Interviewer: The target is TFB5, a subunit of the general transcription and DNA repair factor IIH, from Oomycota: MPIVNKGVLVKCDPATKQYLLHLNETAVQHRFVIEDLDETHLFVVPDPKVIAFIEKKMDEWNEKNTYQPPTG

The starting binder is a nanobody: QVQLVESGGGLVQPGGSLRLSCAASGSTSSINEMGWYRQAPGEQRESVASMDKNGVTMYADSVKGRFTISRDNAKNTVALQMNSLKPEDTAVYYCHAVIIGPSYSLYYWGQGTQVTVSS

In silico complex, binder last:
């Protein structure tokens, strides 16, 4: 069990988690993932700006998936 | 975003009482559950007490009858009244909050407050 008082736990579906991991690797300024726990859980830095960024990206991702047609 | 500010920890003799308080700020209307966890050195964090947005409470068996969780809805504050304290209650106590978004959940913890029960 990671030290949870040094971060925020994010629970989301596997596709959203992979999207966040992609953002973490391509983010220009800093990495935000502390630990990749399992398929649906990610432990991230508790910086309020980071949390707001992640929430915004997950909302955008969810809206895209709701409309996005299958492409194979 | 949620910020949790804890207070009320300290040193107390066995049989004594303490009251922990946790104030939430930020996006507090999104909070589905608030509660308290504790962690003693070398042990896993354990749930002590929680209250959901409907007022339903849960307590660990080890604290039932001695600890009481309560909420002040006007101030977005949850409190833990700890009576008849024992040495085994010694731990860092963490306030926690759960926020459920449209497609995700966020779990927040405070910085922790030390409770030490010792003569």
């Amino acid at each position: 069990m990671p030290i949870v008082n040094k971060g925020v736990l994010v629970k989301c579906d596997p596709a959203t988690k992979q999207y966040l991991l992609h953002l973490n690797e391509t983010a220009v300024q800093h990495r935000f993932v502390i630990e990749d726990l399992d398929e649906t859980h990610l432990f991230v830095v508790p910086d309020p700006k980071v949390i707001a960024f992640i929430e915004k990206k997950m909302d955008e991702w969810n809206e895209k998936n709701t409309y996005q047609p299958p492409t194979g | 975003q949620v910020q949790l500010v804890e207070s009320g920890g300290g040193l107390v003799q066995p049989g004594g009482s303490l009251r922990l308080s946790c104030a939430a700020s930020g996006s507090t209307s999104s909070i589905n559950e608030m509660g308290w966890y504790r962690q003693a050195p070398g042990e896993q964090r354990e749930s002590v007490a929680s209250m959901d947005k409907n007022g339903v409470t849960m307590y660990a068996d080890s604290v039932k009858g001695r600890f009481t969780i309560s909420r002040d809805n006007a101030k977005n504050t949850v409190a833990l009244q700890m009576n008849s304290l024992k040495p085994e209650d010694t731990a860092v106590y963490y306030c926690h909050a759960v926020i459920i978004g449209p497609s995700y959940s966020l779990y927040y913890w405070g910085q922790g407050t030390q409770v030490t029960v010792s003569s």

How does it sit?

Designer: Every structure and outcome here comes from prediction, not laboratory measurement. Numbering runs sequentially along each chain, without an antibody scheme.

The binder's CDR3 loop lies along a target strand, with Ser105 and Tyr107 making backbone hydrogen bonds to the target's Lys11 and Leu9. Its Leu106 rests against the target's Val8, Val10 and Glu55, and its Tyr108 against Val8. On the target's neighbouring helix, Glu55 and Met58 meet the binder's Tyr104, which hydrogen-bonds to Glu55, while Asn62 meets its Ser103. The framework's Gln1 and Trp109 touch the target's Pro48 and Leu9, respectively. This design is our first reference, the best so far.

Interviewer: Do threonine in place of Pro102 and leucine in place of Tyr104 undermine the reference?

Designer: Yes, predicted binding weakens. Leucine reaches the target's Val10 and Met58 but has no hydroxyl to bond with Glu55, and the binder's Leu106 loses Glu55 too. Threonine only grazes the target's Asn62, and a new bond from the binder's Ser103 to Asn62 apparently cannot compensate.

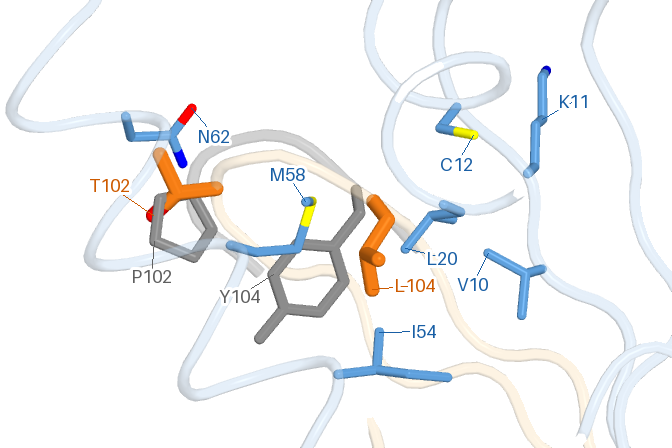
Leu104 and Thr102 near the target's Val10, Met58 and Asn62, with old side chains gray, new ones orange and target residues blue. Here and below, any dashes link polar atoms that lie close in one sampled model; some don't hold up in repeat predictions, and the text doesn't count them.

Interviewer: A colleague expects poorer binding with glutamate in place of Tyr104 and asparagine in place of Leu106. Is that so?

Designer: Yes, far poorer in the prediction, with no reliable placement. Both original side chains lay against greasy target residues, Met58 and the valines, where polar replacements probably fit badly.

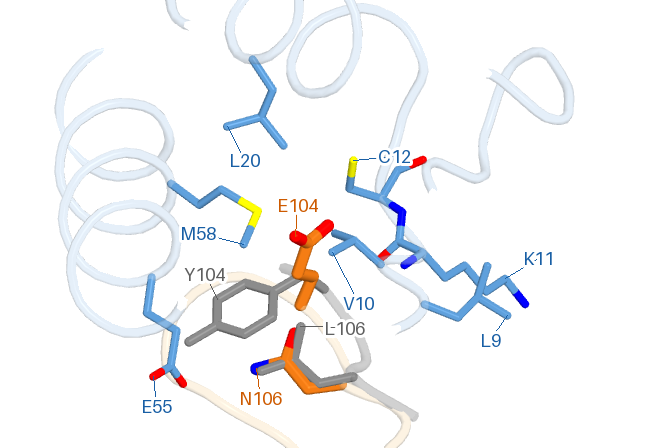
Asn106 and Glu104, laid onto the earlier pose, near the target's Val10, Glu55 and Met58.

Interviewer: What is the predicted effect of leucine in place of Ser103 and aspartate in place of Ser105?

Designer: Negative. Leucine adds contact with the target's Met58, and aspartate keeps the backbone bond to Lys11. However, the binder's Tyr104 and Leu106 both let go of the target's Glu55, suggesting that the loop shifts unfavorably.

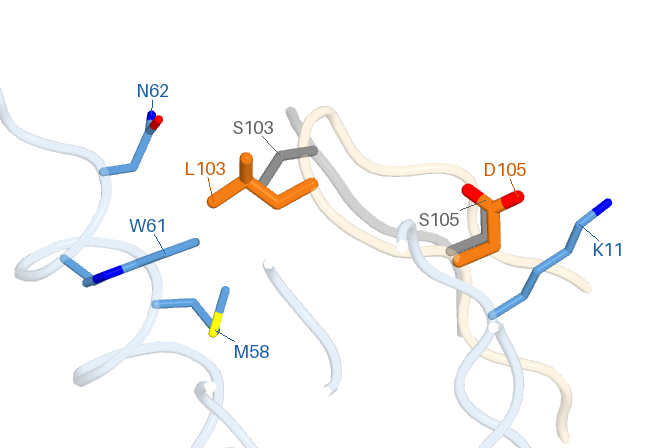
Leu103 and Asp105 with the target's Lys11, Met58 and Asn62.

Interviewer: Is binding better or worse with aspartate in place of Asn32 and glutamates in place of Ser105 and Tyr107?

Designer: Worse, by prediction. Position 32, in CDR1, stays off the target. Both backbone bonds survive, Glu105 adds contact with the target's Lys11, and Glu107 still touches its Leu9. The contacts don't explain the decline, though glutamate may cover leucine less well than a ring does.

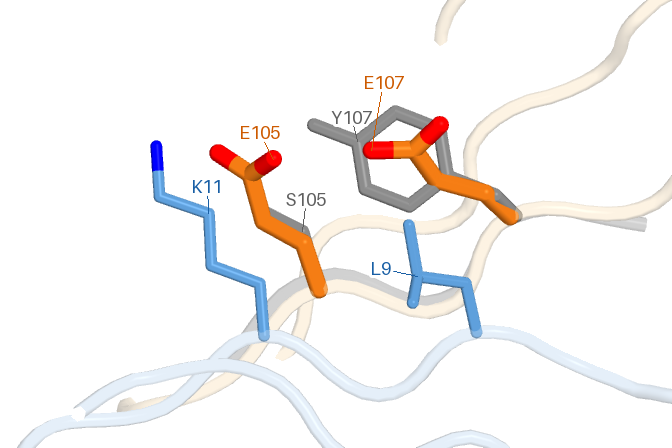
Glu107 and Glu105 beside the target's Leu9 and Lys11.

Interviewer: Would aspartates in place of Tyr104 and Ser105, with proline in place of Leu106, be a gain or a loss?

Designer: A large predicted loss, leaving no trustworthy pose. Proline restricts the backbone between the two residues that pair with the target's strand, and Asp104 brings negative charge to where tyrosine met the target's Glu55. Either could be responsible.

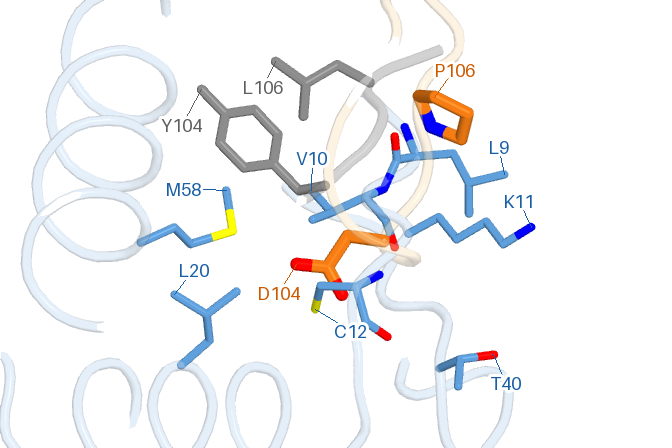
Pro106 and Asp104, laid onto the earlier pose, near the target's Leu9, Val10 and Met58.

Interviewer: Do aspartate in place of Ser103 and phenylalanine in place of Tyr107 undercut the reference?

Designer: Yes, severely: the predicted docking becomes uncertain. Phenylalanine keeps the ring that lay on the target's Leu9, so I suspect the new charge near the target's Asn62, but the edits aren't separated.

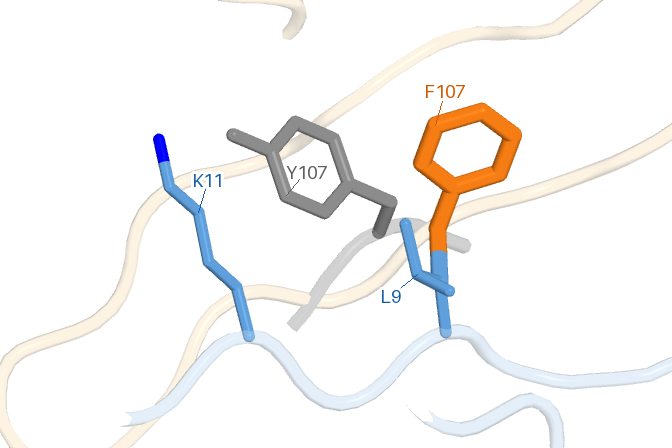
Phe107 beside the target's Leu9 and Lys11.

Interviewer: My colleague doubts aspartate in place of Tyr104 with phenylalanines in place of Leu106 and Tyr107. Rightly?

Designer: The prediction agrees, showing far weaker binding and no settled pose. Aspartate again removes the ring from the target's Met58, and Phe106 may be too bulky for the spot by its Val8 and Val10.

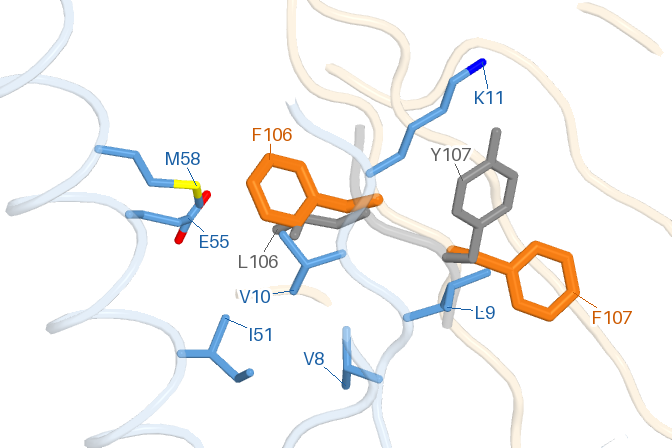
Phe107 and Phe106, laid onto the earlier pose, near the target's Val8, Leu9 and Val10.

Interviewer: Briefly, what comes of alanine in place of Ser103 and threonine in place of Tyr104?

Designer: A strongly negative prediction, without a dependable complex. Neither edit adds charge, so size may matter: threonine is probably too short to span the target's Glu55 and Met58 as tyrosine does.

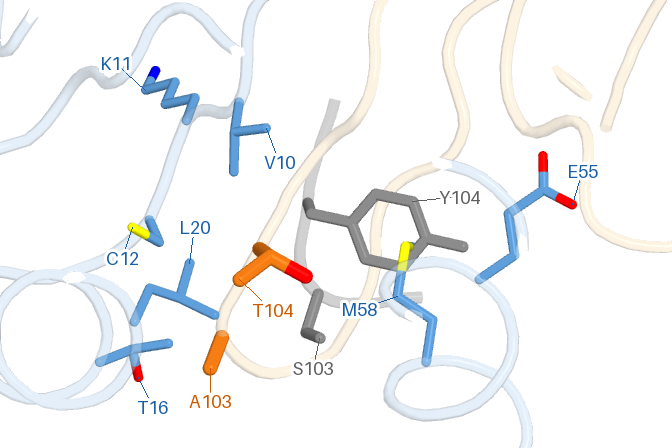
Thr104 and Ala103 with the target's Val10, Glu55 and Met58.

Interviewer: Better or worse with arginine in place of the binder's Gly55 and glutamate in place of Ser105?

Designer: Better, as modelled. Glu105 keeps the backbone bond and also leans against the target's Lys11, whose positive charge plausibly suits it. Arg55, in CDR2, makes no lasting contact, though it could contribute indirectly. The earlier decline with Glu105 may therefore reflect its companion edits. This candidate becomes the reference.

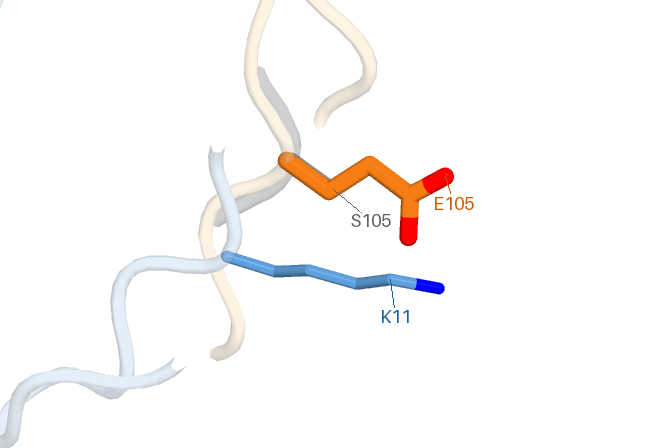
Glu105 beside the target's Lys11.

Interviewer: Gain or loss for threonine in place of Ser103 and arginine in place of Tyr104?

Designer: A heavy predicted loss, with the binder's position unresolved. Arginine could in principle pair with the target's Glu55, but a flexible, charged chain may be a poor substitute for a flat ring against Met58.

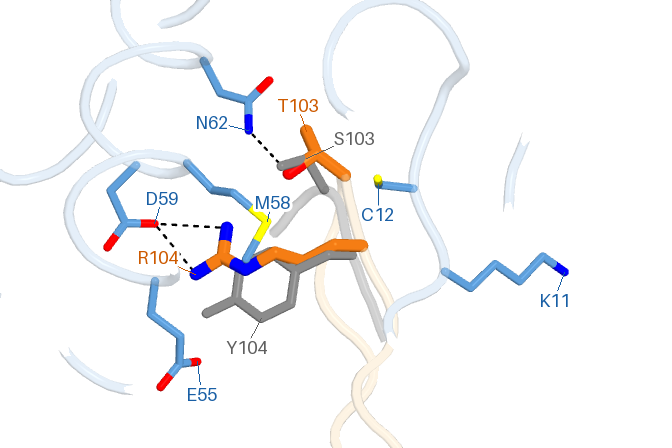
Arg104 and Thr103 near the target's Glu55, Met58 and Asn62.

Interviewer: Do aspartates in place of Glu105 and Tyr107 undermine the reference?

Designer: Yes, predicted binding falls sharply, and no convincing pose remains. These positions supplied the backbone bonds to the target's Lys11 and Leu9. Aspartate is short and generally a poor strand former, so two may disrupt that pairing.

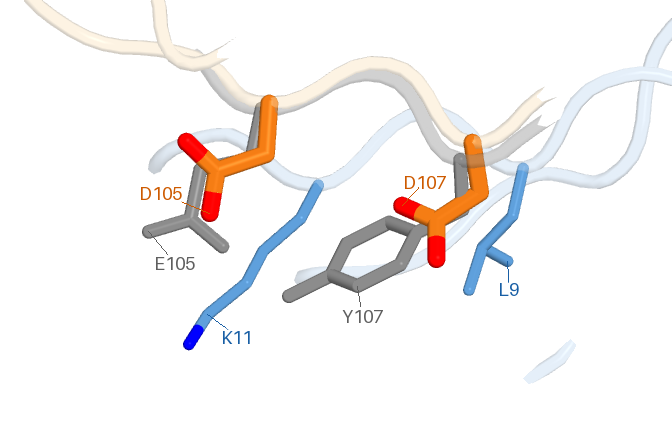
Asp107 and Asp105 with the target's Leu9 and Lys11.

Interviewer: My colleague expects weaker binding from arginine in place of Gly101 and glycine in place of Ser103. Your opinion?

Designer: No, it is predicted to bind more strongly. Position 101 had no steady contact, and arginine now forms a salt bridge with the target's Asp59. The binder's Tyr104 moves its hydrogen bond from Glu55 to that same aspartate, and its Pro102 gains a backbone bond to the target's Asn62. Gly103 merely brushes the target but may let the loop settle this way. Both edits join the reference.

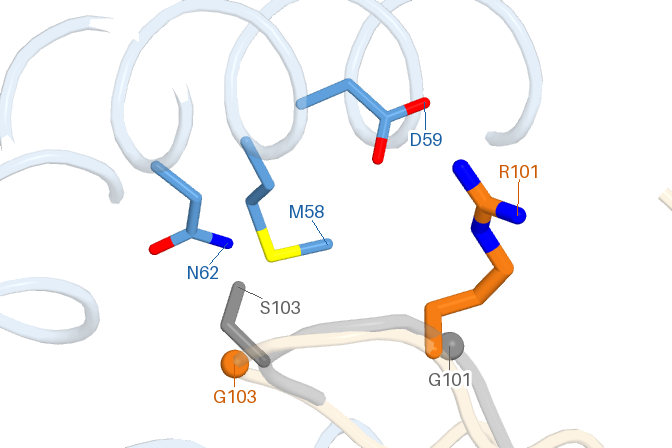
Gly103 and Arg101 with the target's Met58, Asp59 and Asn62.

Interviewer: What is the effect of alanine in place of Gly103, phenylalanine in place of Tyr107 and isoleucine in place of Tyr108?

Designer: Negative, the prediction says. Phe107 and Ile108 keep their contacts with the target's Leu9 and Val8. Alanine settles against its Asn62, while the binder's Pro102 loses its bond there and Tyr104 swings from Asp59 back to Glu55. That fits a role for glycine's flexibility without proving it.

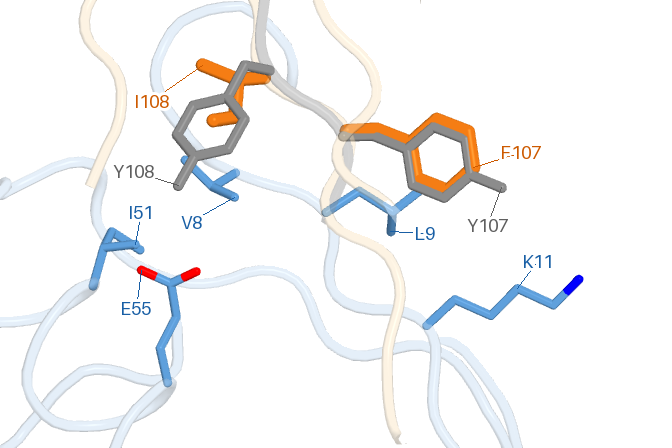
Phe107 and Ile108 beside the target's Val8, Leu9 and Lys11.

Interviewer: Would it bind better or worse with alanine in place of Tyr104 and tryptophan in place of Tyr107?

Designer: Much worse in the model, which cannot place it reliably. Alanine can neither cover the target's Met58 nor reach Asp59 with a hydrogen bond. A larger ring at 107 offers no rescue and may add crowding.

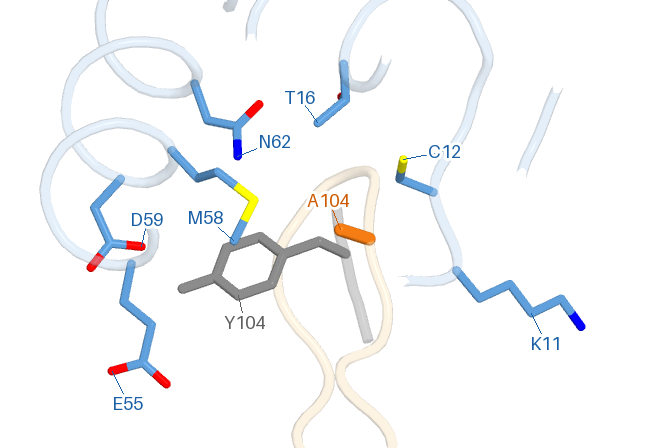
Ala104 near the target's Glu55, Met58 and Asp59.

Interviewer: Are lysine in place of Glu33, isoleucine in place of Asp52 and threonine in place of Ile99 a gain or a loss?

Designer: A predicted gain. These binder positions, one in each CDR, make no steady target contact before or after. The only addition is the binder's Tyr107 touching the target's Lys11, which hardly explains it. Loop support or the more positive overall charge might help. All three carry forward in the reference.

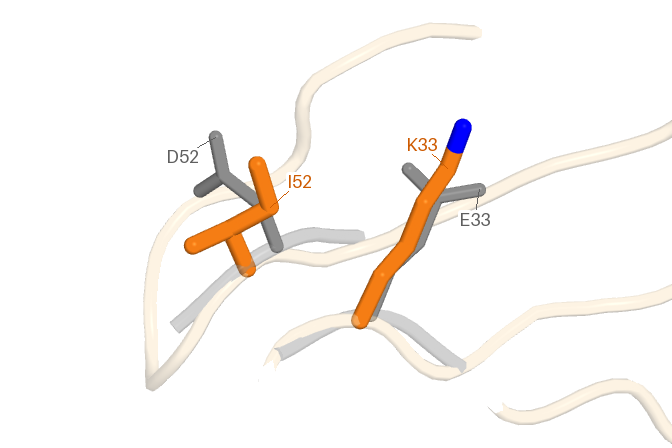
Lys33 and Ile52, with no target residue close enough to draw.

Interviewer: Do threonine in place of Gly103, glutamine in place of Tyr104 and serine in place of Glu105 weaken the reference?

Designer: Yes, computed binding drops. The binder docks differently, and none of the three holds the target. Giving up the ring on the target's Met58 and the glutamate by its Lys11 probably removes too much support.

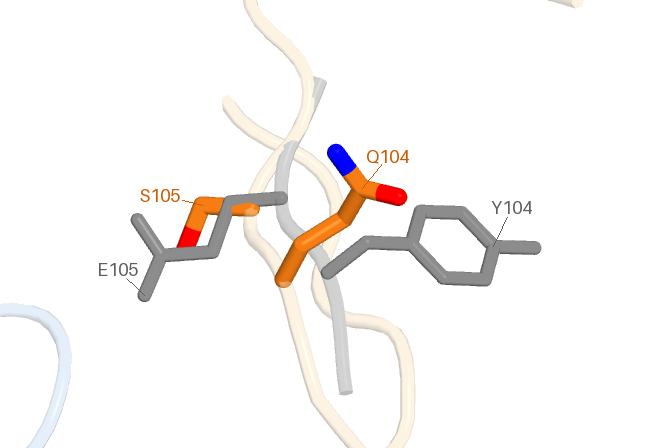
Gln104 and Ser105, with the old binder laid onto the new pose and no target residue close enough to draw.

Interviewer: Is my colleague right to expect poorer binding with histidine in place of Pro102 and glutamine in place of Tyr107?

Designer: Yes, much poorer, as predicted. The pose changes, and these positions lose their bonds to the target's Asn62 and Leu9. Proline may have shaped the turn, while tyrosine covered the target's Leu9 and Lys11.

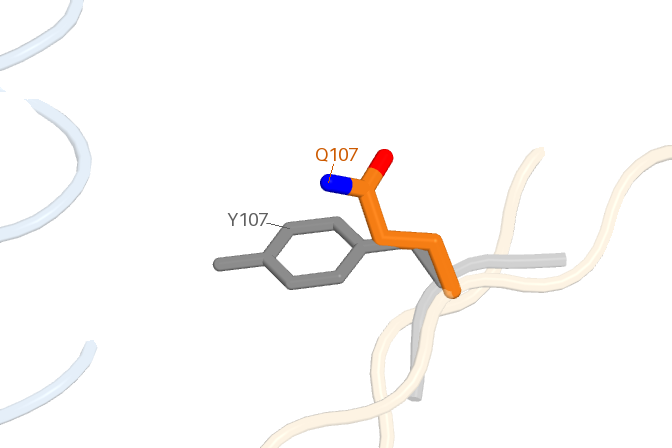
Gln107, with the old binder laid onto the new pose and no target residue close enough to draw.

Interviewer: In short, what is predicted for asparagine in place of Arg101 and phenylalanine in place of Tyr108?

Designer: Strongly negative. The binder sits differently, and both positions leave the target. Asparagine cannot make the salt bridge to the target's Asp59, which seems a likelier cause than losing a hydroxyl near its Val8, though neither edit appears alone.

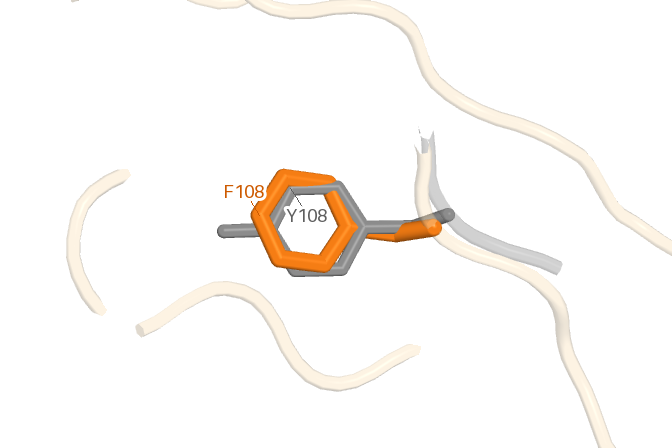
Phe108, with the old binder laid onto the new pose and no target residue close enough to draw.

Interviewer: Which design comes out best?

Designer: The reference carrying Lys33, Ile52, Arg55, Thr99, Arg101, Gly103 and Glu105, with a confident interface and far better predicted binding than the start: QVQLVESGGGLVQPGGSLRLSCAASGSTSSINKMGWYRQAPGEQRESVASMIKNRVTMYADSVKGRFTISRDNAKNTVALQMNSLKPEDTAVYYCHAVTIRPGYELYYWGQGTQVTVSS

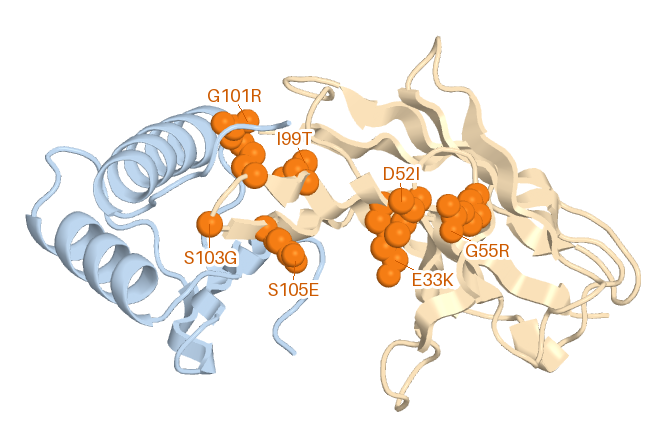
The final complex, target pale blue and binder pale orange, with side chains that differ from the start as orange spheres.

Interviewer: So what does this target want?

Designer: The predictions favor a CDR3 that pairs with the target's strand through the backbone at 105 and 107. They favor glutamate at 105 beside the target's Lys11, leucine at 106 against its Val8 and Val10, and tyrosines at 107 and 108 over its Leu9 and Val8. Framework residues add contacts around the target's Val4, Asn5 and Pro48.

Along the helix, they favor arginine at 101 and tyrosine at 104, both engaging the target's Asp59, with the ring covering Met58. Proline at 102 and glycine at 103 complete the turn by the target's Asn62.

Edits always come in groups, so individual blame is tentative. Still, every candidate that replaces Tyr104 fares worse, and the predictions also discourage side chains at 103 once glycine is there, acidic residues at 107, and polar, bulky or backbone-restricting substitutes for Leu106.